Scientist: The target is a SnoaL-like domain-containing protein from Euzebya: MTDLAAIREVEQVFVTYFDRVDAKDPEGAAAVFAEDARIDIMTGRVVEGRDAYARTLAAVLGQYGRTSHHVSNFQVTVDGDRAELMAYVDAVHRMKSDGRIWQLWARIVDVLERRDGEWTVVEHTLHGVDSEPPWDAIPDDWYPGHPDRPFADTAS

The starting binder is a nanobody, numbered sequentially along its chain: EVQLVESGGGTVQPGGSLRLSCEVSGTSDYNFVYGWDRQAPGKQRELVATIFGEDIMYYADSVKGRFAISRDKDKNTVYLEMNNLKPEDTAVYYCDVIVFDEKKGRATISWGQGTQVTVSS

Where does it sit?

Colleague: Its framework and CDRs cover the target helix carrying A52, R55 and A59, while CDR3 pairs with the target strand from V46 to E48. Every structure and binding outcome here is computed, and none is measured.

Scientist: Is binding gained or reduced with I98->L, in CDR3?

Colleague: Gained, and by a lot, in the prediction. Leucine keeps isoleucine's contacts with target A52 and R55 and also reaches T56, so its different branching probably fits the helix better. This mutant becomes the baseline.

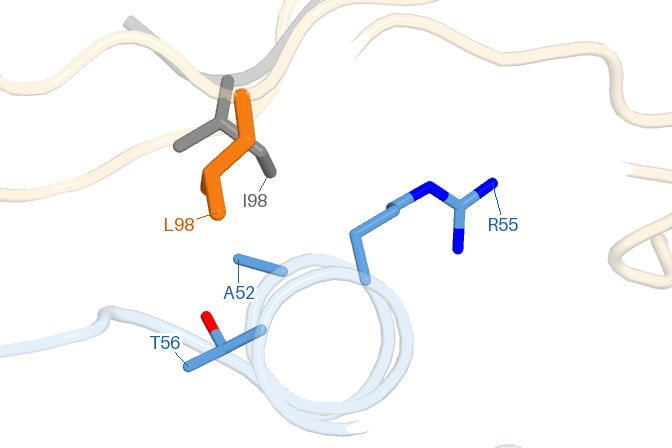
I98->L beside target A52, R55 and T56, with the old side chain gray, the new one orange and target residues blue. Each close-up shows one of several predicted models, with close polar atoms joined by dashes; the text goes by what most predictions agree on, which may be fewer bonds.

Scientist: Is the Y58->N mutant, in CDR2, a stronger binder?

Colleague: No, it's predicted to be far weaker, so the baseline stays. Tyrosine rests against target P26 and A58; with asparagine, the binder has no reliable placement. A small polar group presumably cannot replace the ring.

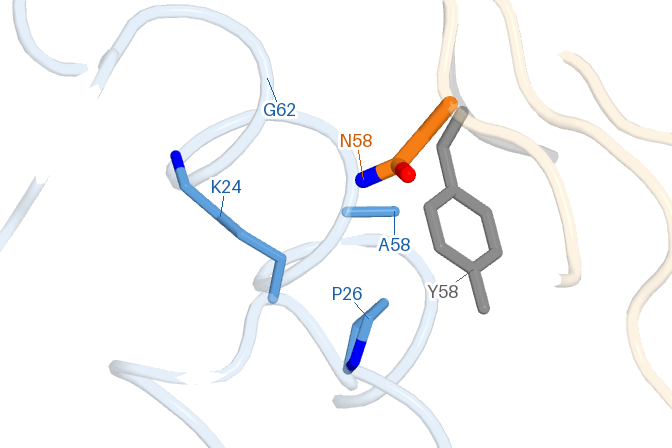
Y58->N with target K24, P26, A58 and G62.

Scientist: Does F100->E, in CDR3, make a weaker or stronger partner?

Colleague: Stronger, the prediction suggests, and it's carried forward. Phenylalanine lies against target R45, whereas glutamate only grazes it in a shifted pose. Opposite charges may help, though these contacts alone don't explain the gain.

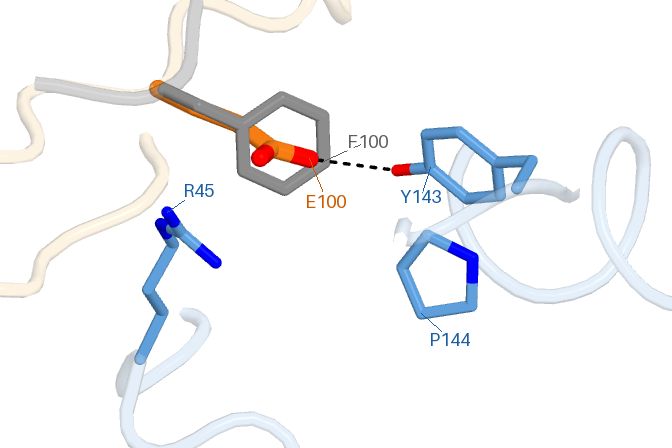
F100->E with target R45, Y143 and P144.

Scientist: How would binding shift with Y58->G and, in CDR3, D96->Q?

Colleague: It would be expected to weaken sharply, so both are dropped. The ring against target P26 and A58 goes, as does the charge paired with target R55, and no dependable pose emerges. Either loss could contribute.

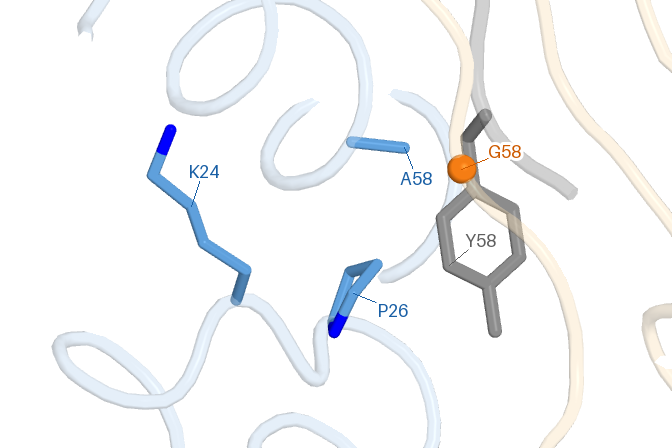
Y58->G with target K24, P26 and A58.

Scientist: With Y30->R in CDR1 and A107->L in CDR3, is the complex more or less stable?

Colleague: More stable, as modelled, and both join the baseline. Arginine forms a salt bridge with target D153, where tyrosine had no lasting contact. Leucine keeps alanine's backbone hydrogen bonds to target V46 and E48, and extends its packing from V47 to R45 and F151. The pose also shifts, letting binder A49 and T50 hydrogen-bond to target R55. Neither mutation can take sole credit.

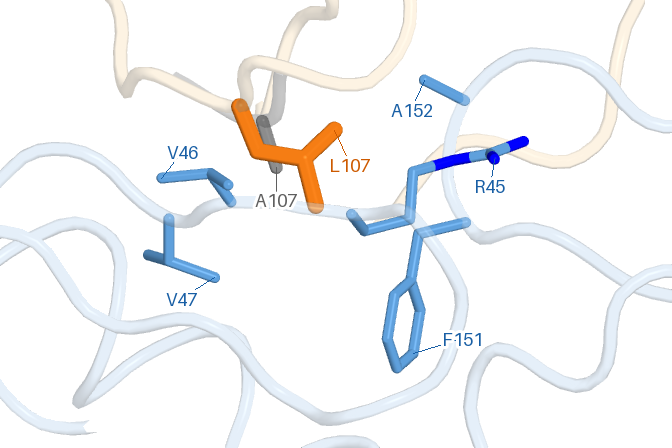
A107->L with target R45, V46, V47 and F151.

Scientist: What is the net effect of M57->K in CDR2 with G105->R in CDR3?

Colleague: A predicted net gain, so both are kept. Lysine, like methionine, only brushes target G62 and K96. Arginine retains glycine's backbone bond to target V46 and adds hydrogen bonds to the backbone of T43 and G44. Binder V33 and F52 also pick up target Y143, so the source of the gain is uncertain.

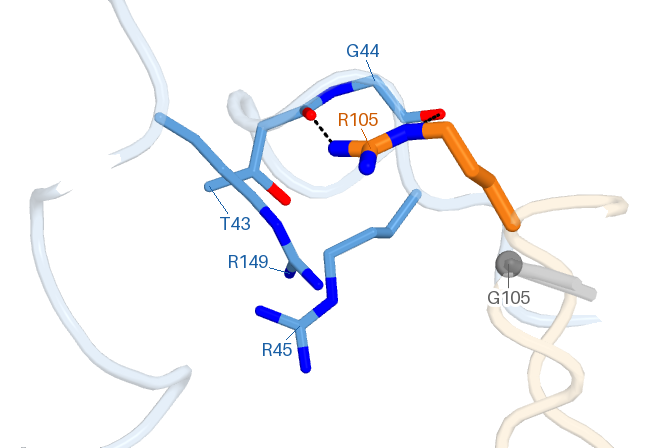
G105->R with target T43, G44, R45 and R149.

Scientist: Is binding gained or reduced with I56->F in CDR2 and E102->R in CDR3?

Colleague: Reduced, by the prediction, and the baseline stands. Phenylalanine keeps isoleucine's contacts with target G62 and Q63 but loses A59, and binder V33 leaves target Y143. Arginine only skims target A155, where glutamate had no steady partner. The contacts don't single out a cause.

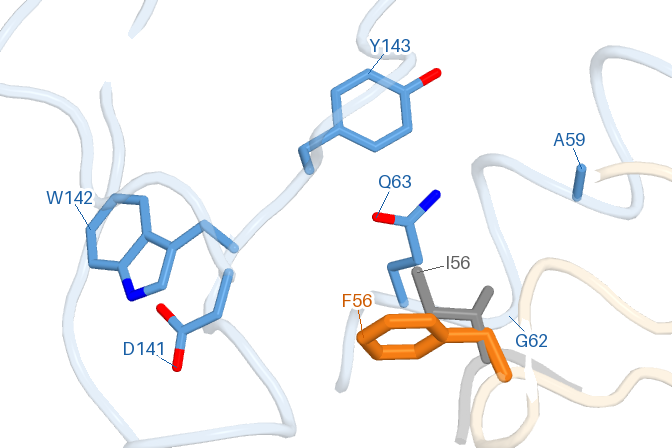
I56->F with target A59, G62, Q63 and Y143.

Scientist: Is the D96->T mutant a stronger binder?

Colleague: No, it's computed to be weaker and isn't kept. Aspartate's salt bridge with target R55 gives way to a glancing contact, and the pose shifts. The negative charge probably matters, which also fits the earlier glutamine mutant.

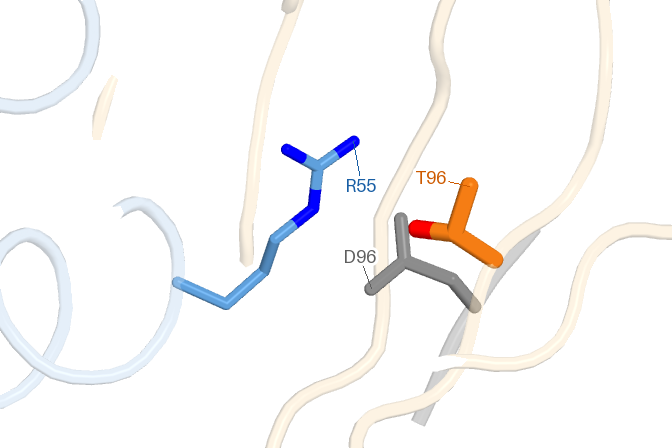
D96->T with target R55.

Scientist: Do T50->S and Y58->N, both in CDR2, make a weaker or stronger partner?

Colleague: Much weaker, it appears from the model, so neither stays. Threonine hydrogen-bonds to target R55 and nestles against R55, A58 and A59; serine, a methyl group smaller, hardly reaches A58. Asparagine keeps target A58 but loses P26 and tyrosine's hydrogen bond to the K24 backbone. It was already damaging alone, so serine's share is unclear.

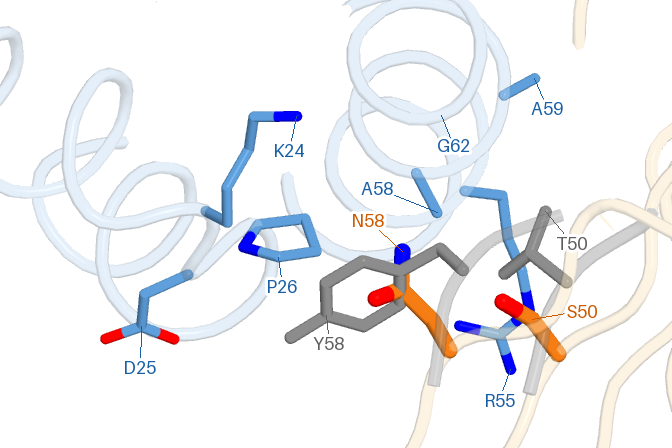
Y58->N and T50->S with target K24, P26, R55, A58 and A59.

Scientist: How would binding shift with I56->P and R105->L?

Colleague: It would probably not shift, according to the prediction, and the baseline is unchanged. Proline gives up target A59, G62 and Q63, though binder K57 moves onto the first two. Leucine loses the bonds to target T43 and G44 but keeps the backbone pairing with V46. Neither original side chain looks essential.

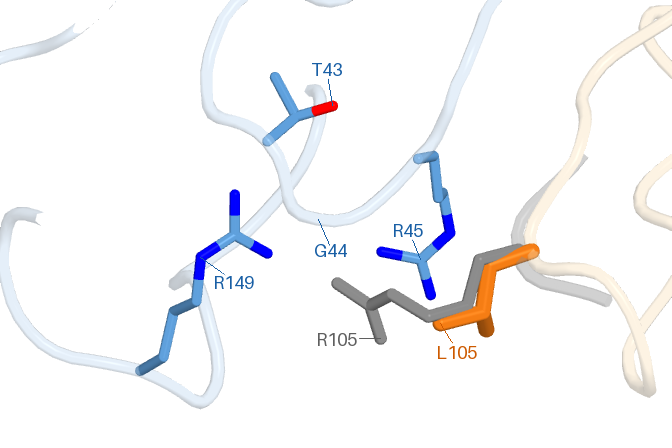
R105->L with target T43, G44, R45 and R149.

Scientist: With I56->V and, in CDR3, T108->D, is the complex more or less stable?

Colleague: Less stable, as computed, so both are set aside. Valine keeps target G62 and Q63 but loses A59. Threonine sits against target E48, while aspartate scarcely meets it, perhaps because like charges repel. Binder A49 and T50 also lose their hydrogen bonds to target R55. The two mutations' effects can't be separated.

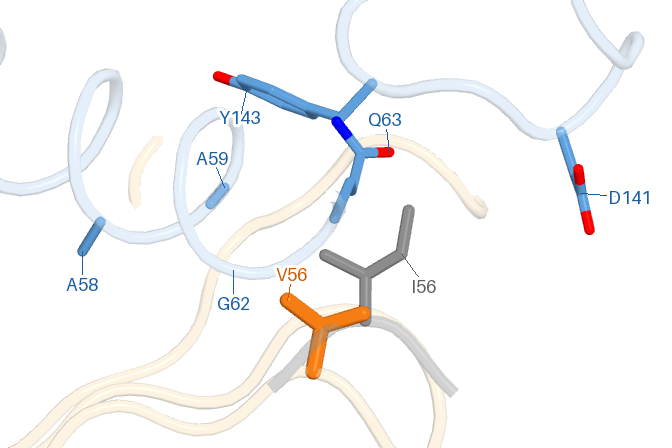
I56->V with target A58, A59, G62 and Q63.

Scientist: What is the net effect of T50->D?

Colleague: A large predicted loss, leaving the baseline in place. Aspartate gains a salt bridge with target R55 but gives up threonine's packing on A58 and A59. Binder D37 and D96 already pair with that arginine, so another charge probably can't repay the lost fit.

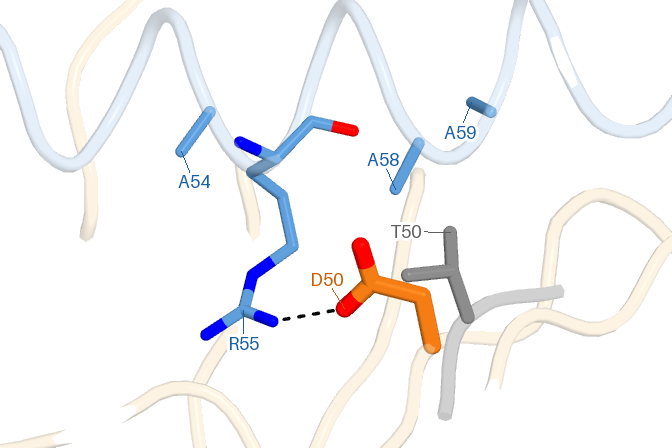
T50->D with target A54, R55, A58 and A59.

Scientist: Is binding gained or reduced with T50->K and R105->H?

Colleague: Greatly reduced in the prediction, and neither is adopted. With no trustworthy pose, there are no new contacts to read. Lysine puts a long, positive side chain where threonine fits against target R55, a plausible problem, but histidine also removes the arginine that reaches target T43 and G44.

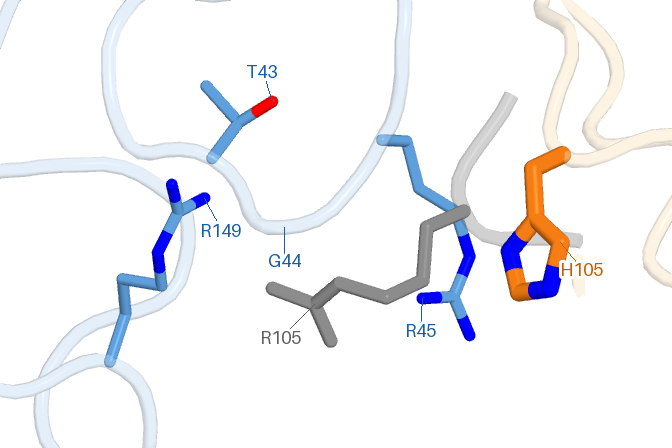
R105->H with target T43, G44, R45 and R149.

Scientist: Is the mutant with Y58->F and R105->H a stronger binder?

Colleague: No, it's predicted to bind about as well, so the baseline holds. Phenylalanine loses the hydrogen bond to target K24 but packs against K24, P26, A58, L61 and G62, suggesting the ring matters more than the hydroxyl. Histidine keeps only the backbone bond to target V46. Its being tolerated here points to T50->K as the likelier cause of the previous loss.

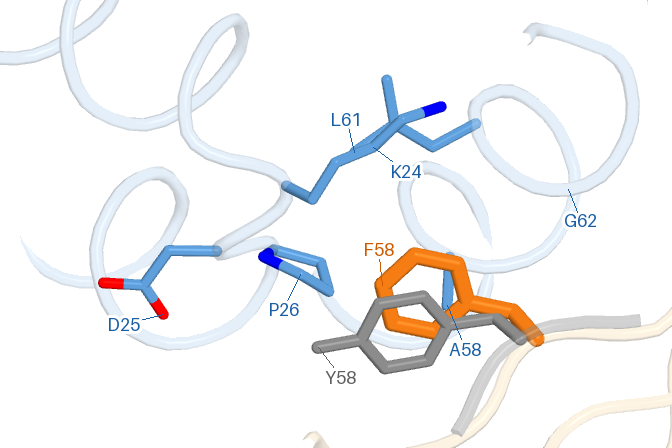
Y58->F with target K24, P26, A58, L61 and G62.

Scientist: Do G35->N in CDR1 and R106->Q in CDR3 make a weaker or stronger partner?

Colleague: Far weaker, the model suggests, so both are dropped. Glutamine keeps arginine's contact with target E48 and adds a hydrogen bond, but lacks the complementary charge. Asparagine presses on target R55, which glycine hardly touches, and binder A49 loses its bond there. Crowding is possible, though neither mutation is isolated.

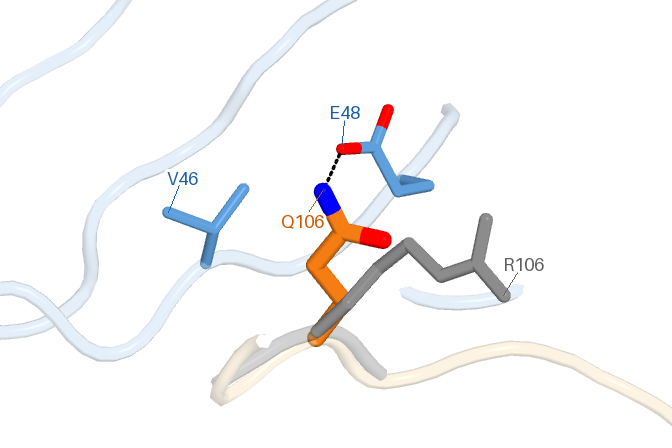
R106->Q with target V46 and E48.

Scientist: Which design is best overall?

Colleague: The one combining Y30->R, M57->K, I98->L, F100->E, G105->R and A107->L, with a confident interface and far better predicted binding than the start: EVQLVESGGGTVQPGGSLRLSCEVSGTSDRNFVYGWDRQAPGKQRELVATIFGEDIKYYADSVKGRFAISRDKDKNTVYLEMNNLKPEDTAVYYCDVLVEDEKKRRLTISWGQGTQVTVSS

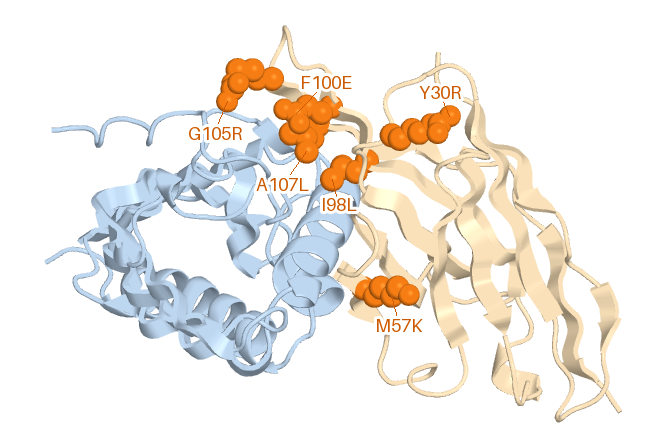
The final complex, target pale blue and binder pale orange, with side chains that differ from the start as orange spheres.

Scientist: What does this target want from a binder?

Colleague: The predictions favor a close fit around target R55: acidic binder residues at 37 and 96, a compact, neutral threonine at 50, and leucine at 98. They favor an aromatic ring at binder 58, against target P26 and A58. In CDR3, binder 105 and 107 pair their backbones with the target strand, while E100 forms a salt bridge with target R45 in the final model. Side chains at binder 56 and 105 seem more negotiable.

The predictions disfavor losing the ring at binder 58, neutralizing 96 or placing a charge at 50. With less certainty, they also argue against enlarging binder G35 or putting an acid at 108, beside target E48.